# A nanobody against a bacterial short-chain dehydrogenase/reductase

The target is a bacterial short-chain dehydrogenase/reductase (SDR).

Target sequence: MGPFTDDLLQNKVVLITGGATGLGRAMGEKFAQLGAKLAICGRREEVLQQTADELRQLGCEVWHQTCDVRDPAQITALVDAAELHYGGIDVLVNNAAGNFISPTERLSPRAVDAVLNIVLHGTFYTTLEVGKRWIEQGKNGTMLNIVTTYASTGSGYVVPSAAAKAGVLALTRSLAVEWASYGIRQVAIAPGPFPTEGAWSRLSPTPELEQKMIDRTPPATRWRRGGIGQPGRLSHLGLCRLY

Starting nanobody: QVQLQESGGGLVQAGGSLTLSCAVSGLISYVQGLGWFRQAPGKEREFVAAISVGDGSTYYTDSVKGRFTISRDNAKNTVFLQMNSLKPEDTAVYYCAASPFWDDDYLDDDDVYDYWGQGTQVTVSS

In silico complex, binder last:
């Protein structure tokens, strides 16, 4: 077997929050093509089951369980069950997301809290649960934290998500330093403005707003070849910016 | 500002049917989901049904699946809840709600709904 093969993630267990739809599902498919075993979670059992069945038809090994990332007890139960099923977790993908699309002055504090609780606290809670176990077990691992390009540059009409993702980026950078001695990698991945069917159609009711969202994404930047275990393997997930 | 006005509530015998309507007006271009919630006396408000504005996907709490249908008339900006085979435990104030939230995974959660109607009473007698 050569040093660069399509089984880069062979026998690696990848846990993906929000893995049933959109970007999370797309990443899961790519990781499975690289040999990964998938654990996916979300709040809707029927959607998880349908995605899991479709992925299995594509030859993917996948396990699923419901989990609300806002609830630390559900995260503990999720990780317990995933470890029981697969024997451990090698990669955590923090992808669970949500966004309010609104002029900021029309948002209620509850809307802001909803996004912060899902995106920022959810990432913290999964990171704490999995990270503490890896440290106690003396196990190496990788955390992939999904951010956006506007976490560092800003974007209108999605301000709570922009703030939450900036917090995730800060978490990623700080833990990359703090947890390096434990062999725990922290990587932030900023996909470009690749609309999922539902997300993009809801975001831009006018061509003008659509163009503003595109213009605030940096032009195709040099995408660093990097990923779990080898440079360059994440390049076929589309345009990504590594931080 | 999004405004929501419910109508169609009332008294009905067990096994009967009602259709609730909710007129949606104002800045509706930011609405991503529409839902119905209900609150029985002495209980917390609970999710009933939701419809995604994007693809029209529908979601129901288990206790109403097969009996209730949520639908939308885009031309009139109206959302409906058709309630069939009504039971006394369906007695509640029913609220229409609108969400600007971009993730259908959370449309059953009242925390993502920023706009609410005044409610309409449904009473199912045995």

The site combines an arginine-rich rim (R43, R44, R70, R106, R110) with a partly hydrophobic loop, G98 to P103, and nearby helices. Numbering is sequential along each chain, with no antibody scheme. All structures and effects here are computed predictions; no binding was measured. Mutations are always in the binder, and each mutant is compared with the template, the best design so far.

## Contacts from the three CDRs

The predicted verdict on L27Y is an equivalent binder. In CDR1, leucine packs against target R106. Tyrosine keeps that contact and adds a hydrogen bond, to no clear benefit, so the starting design remains the template.

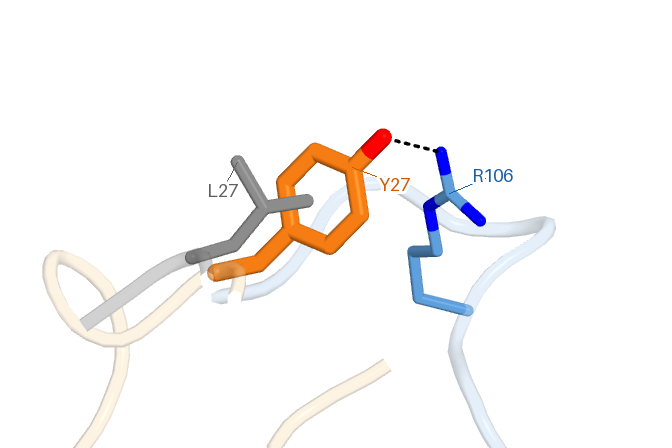
L27Y beside target R106, with the old side chain gray, the new one orange and target residues blue. The close-ups each come from a single predicted structure, whose polar contacts are dashed; some don't hold up in repeat predictions, and the text doesn't count them.

Y59N+P100K+D104N destabilizes the modeled complex. CDR2 position 59 loses its hydrogen bond to target R44. In CDR3, position 100 gives up packing on target F100 and a backbone hydrogen bond to I101, while position 104 loses its salt bridge to target R202. Added positive charge may suit this basic surface poorly, but no mutation is isolated.

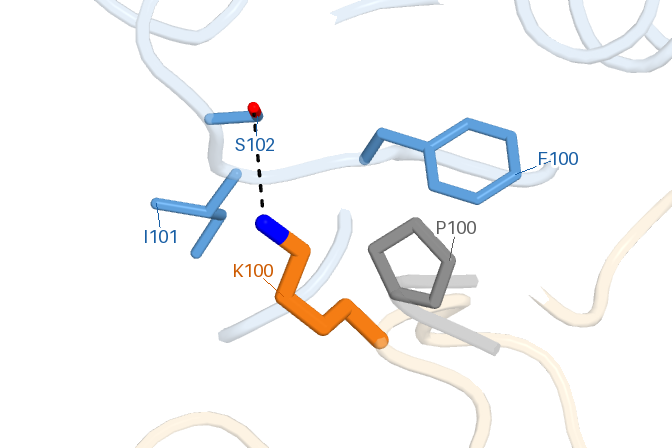
P100K with target F100, I101 and S102.

With Y30S+W102F+Y106F, predicted affinity falls. Serine forfeits the tyrosine's packing on target I101, S102 and P103. F102 still holds target N99 but no longer reaches I101, A199 or R202. F106 keeps its predecessor's contacts with target R43, R70 and I118, which casts suspicion on the other two mutations.

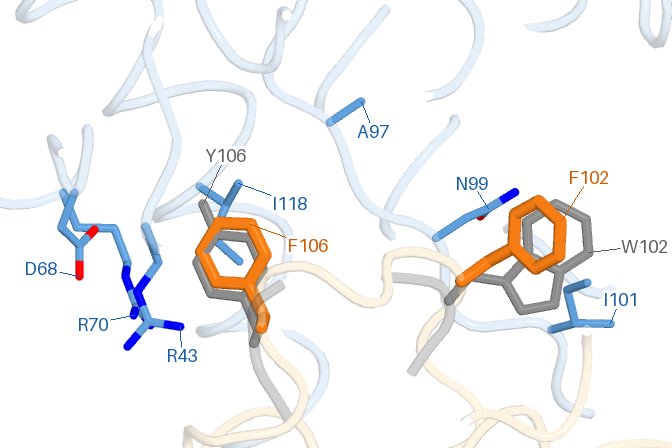
W102F and Y106F with target R43, R70, N99, I101 and I118.

## The acidic stretch of CDR3

Under P100V+D105A+D111N, predicted affinity goes down sharply, and no reliable pose emerges. In the template, P100 rests on target F100, D105 hydrogen-bonds to the target backbone at R43 and R44 and pairs with R44's charge, and D111 pairs with target R110. Removing these acids plausibly loosens the hold on the rim, though the valine may contribute.

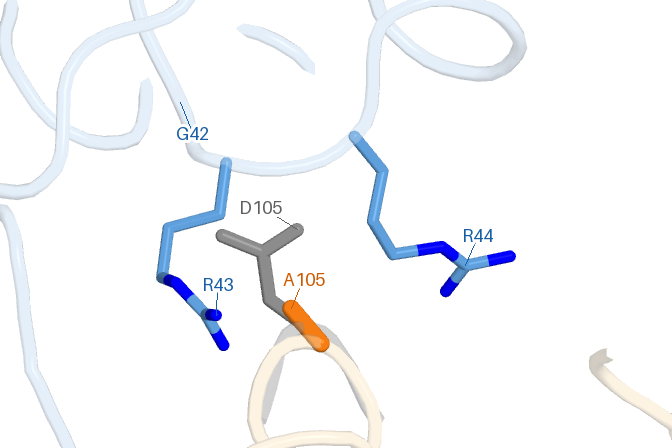
D105A with target G42, R43 and R44.

D104W+D109Y+V112R has far lower predicted affinity than the template, again without a dependable pose. The aspartates had formed salt bridges to target R202 and R70, while V112 only grazed target F100 and A114. The added bulk and the loss of negative charge are both possible causes.

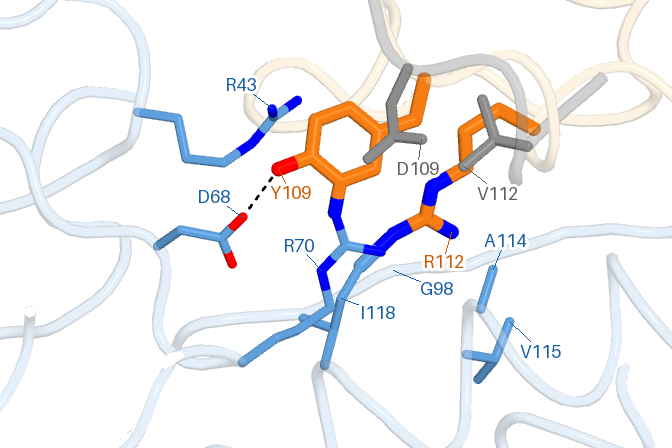
D109Y and V112R near target R43, D68, R70 and A114.

## The base of CDR3 and its surroundings

L27D+Y59F+P100H is predicted to bind about as well as the template and is not kept. D27 gains a salt bridge to target R106. F59 packs on target R44 without the hydrogen bond, and H100 packs on target F100 without the backbone bond to I101. Gains and losses may cancel, but proline is evidently replaceable.

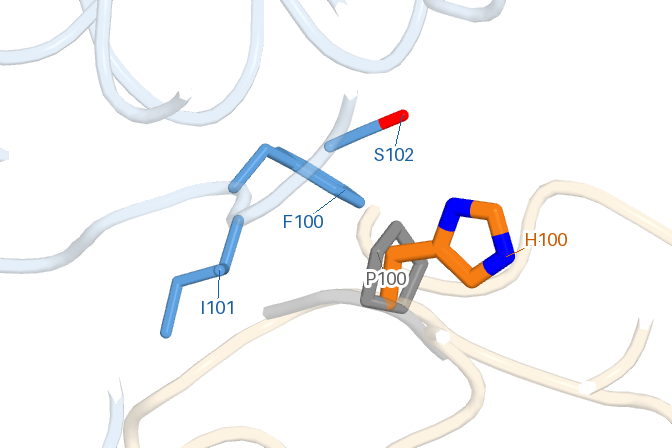
P100H with target F100, I101 and S102.

When P100S+F101I+D114R is modeled, the complex is severely destabilized and its pose is uncertain. Besides replacing the proline, this removes the ring lying against target G98, N99, F100, V115 and I118, and the aspartate hydrogen-bonded to target S108. Isoleucine may fill that hydrophobic patch poorly, but the blame cannot be divided.

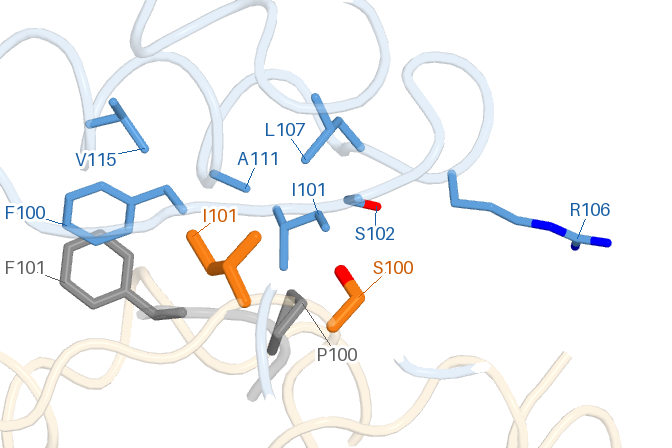
F101I and P100S with target F100, I101, S102, R106 and V115.

Through P100D alone, predicted affinity rises. Aspartate gives up the backbone bond to target I101 but still packs on F100, and adds a hydrogen bond to target S102 and a salt bridge to R106. Binder L27, Y30 and Y115 also make new contacts with that arginine. A short acid seems well suited to this polar spot, and the mutant becomes the template.

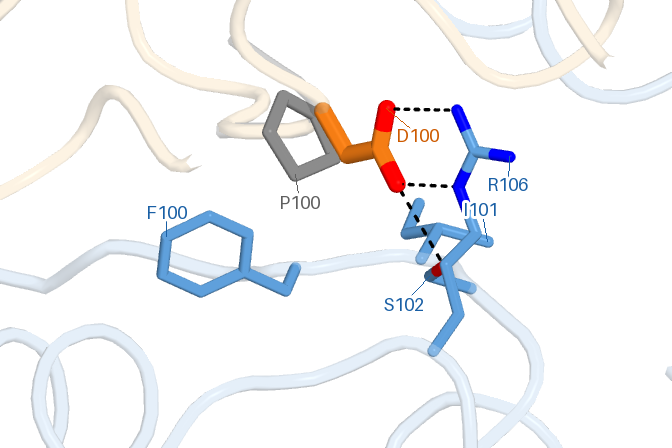
P100D with target F100, I101, S102 and R106.

## CDR1 and the far end of CDR3

Under G54A+D111S+D114T, predicted affinity goes down. CDR2 position 54 loses a faint contact with target R202, and position 111 touches the target only lightly before and after. The clearest local loss is D114's hydrogen bond to target S108, although CDR1 also loses contacts with target P103 and R106.

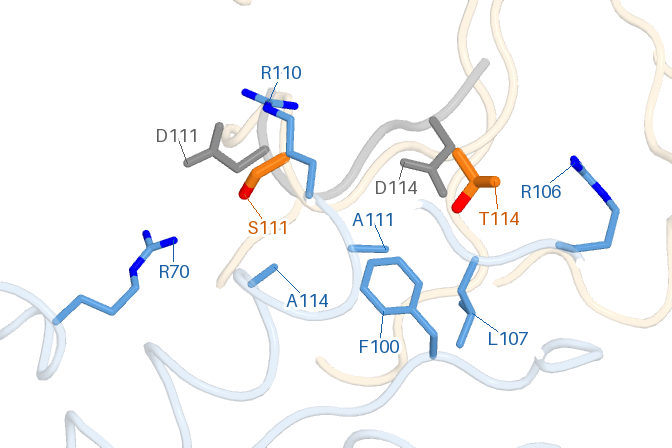
D111S and D114T with target R70, F100, R110 and A114.

L27Y+S29F+D111S shows higher predicted affinity and becomes the template. The pose shifts. Y27 retains the backbone hydrogen bond to target R106, F29 packs on target E210 where serine had no steady contact, and S111 hydrogen-bonds to target R70. L27Y was neutral earlier and D111S was part of a weaker mutant, so F29 is a tempting explanation, but it is never tested alone.

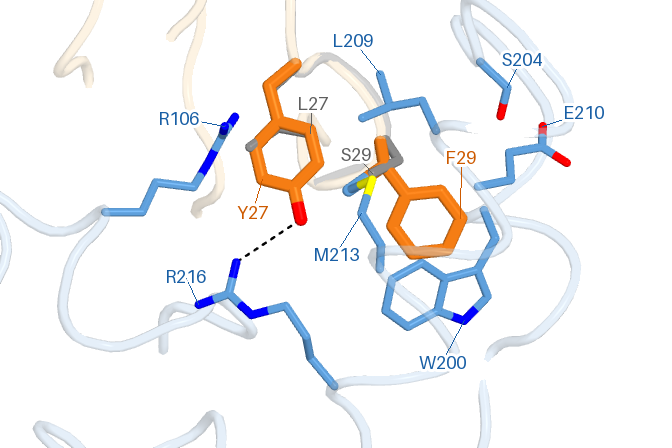
L27Y and S29F near target R106, E210 and M213, with the old binder overlaid on the new pose.

The predicted verdict on Y30T is a greatly impaired binder. Tyrosine packs on target S102, P103, R106 and M213, whereas threonine merely brushes I101 and S102. The pose moves, and binder D100 loses its hold on target S102. Consistent with the earlier Y30S mutant, the large ring appears to support neighboring contacts as well as its own.

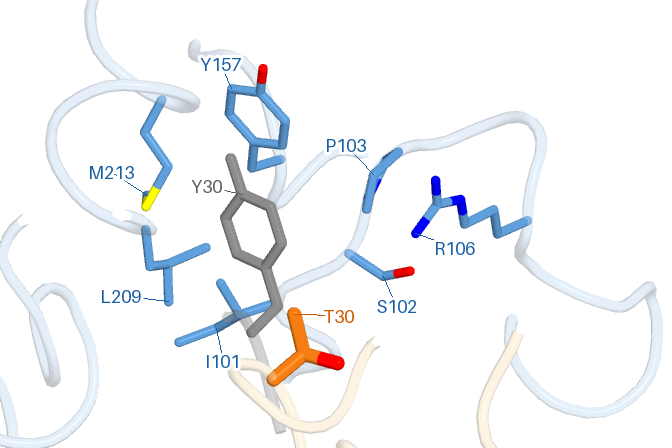
Y30T with target I101, S102, P103, R106 and M213.

## CDR2 and the middle of CDR3

V53A+W102F+D104E destabilizes the modeled complex and shifts the pose. Position 53 has no steady target contact either way. E104 gains a salt bridge and a backbone hydrogen bond to target R44, but F102 loses tryptophan's packing on target I101 and its backbone bond to N99. Both mutants containing W102F fare worse, suggesting that the larger ring matters.

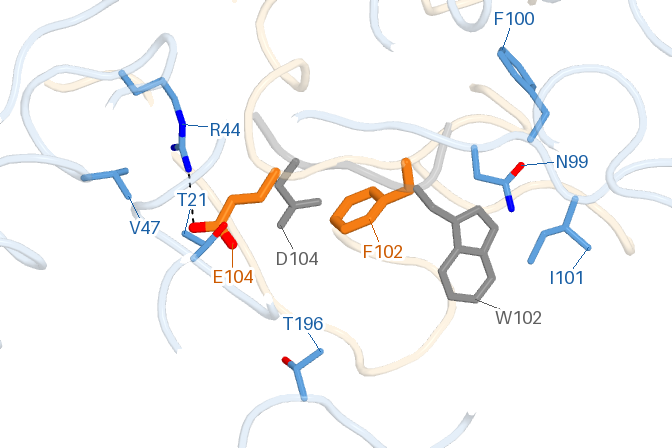
W102F and D104E with target R44, N99, F100 and I101.

With G54R+D55S+D104E, predicted affinity rises, giving a new template. None of the new side chains contacts the target steadily, so their own contacts do not explain the gain. The effect may be indirect: the pose shifts, and binder D103 now packs on target G98 and hydrogen-bonds to the backbone of N99.

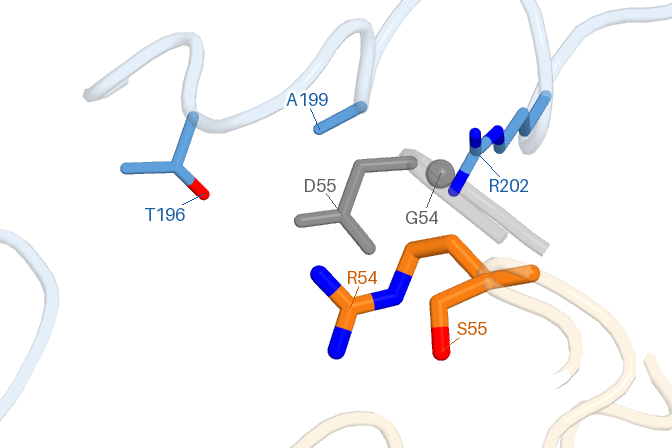
G54R and D55S with target T196, A199 and R202.

Under F29V+D105E+Y106E, predicted affinity drops steeply and no trustworthy pose remains. In the template, F29 packs on target P205, D105 holds target R43 and R44, and Y106 lies against target R43, R70 and I118. The mutant is more acidic but has lost both rings, so charge alone seems insufficient.

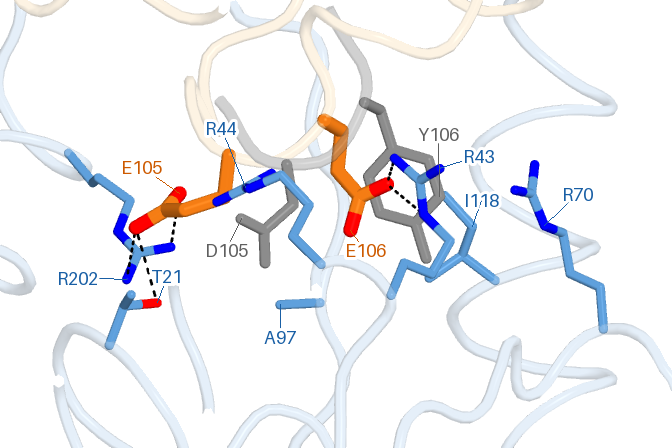
D105E and Y106E with target R43, R44, R70 and I118.

## What this target wants

The best design carries L27Y+S29F+G54R+D55S+P100D+D104E+D111S. It is predicted to bind far better than the starting nanobody, with a confidently modeled interface.

Final sequence: QVQLQESGGGLVQAGGSLTLSCAVSGYIFYVQGLGWFRQAPGKEREFVAAISVRSGSTYYTDSVKGRFTISRDNAKNTVFLQMNSLKPEDTAVYYCAASDFWDEDYLDDDSVYDYWGQGTQVTVSS

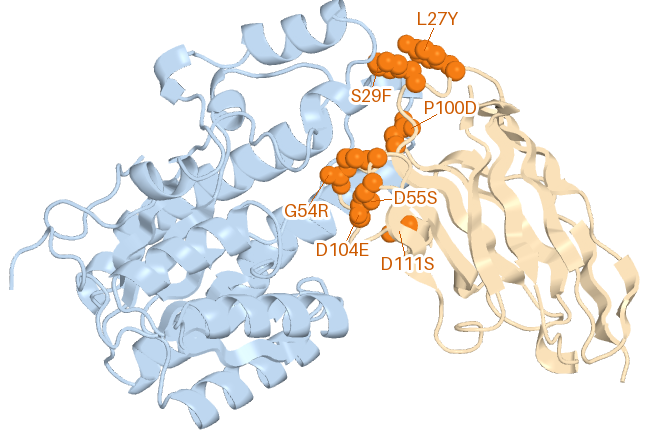
The final complex, with the target pale blue, the binder pale orange and side chains that differ from the start as orange spheres.

The predictions favor short acids placed against the target's arginines: binder D100 at R106, D105 at R44, D108 at R43 and D109 at R70. Binder D103 and D114 add hydrogen bonds to target N99 and S108.

They also favor aromatic packing: binder Y30 on target S102, P103 and R106, F101 on target F100 and I118, W102 on target I101 and A199, and Y106 on target R43, R70 and I118. Single mutants support D100 and Y30 directly; the other preferences are inferred from contacts and combined mutations.

Binder positions 27, 104 and 111 appear more tolerant. The predictions argue against shrinking the rings at 30 and 102, and more tentatively against replacing F101, D105, Y106, D109 or D114. An extra hydrogen bond or salt bridge is no guarantee of gain, especially when packing is lost elsewhere.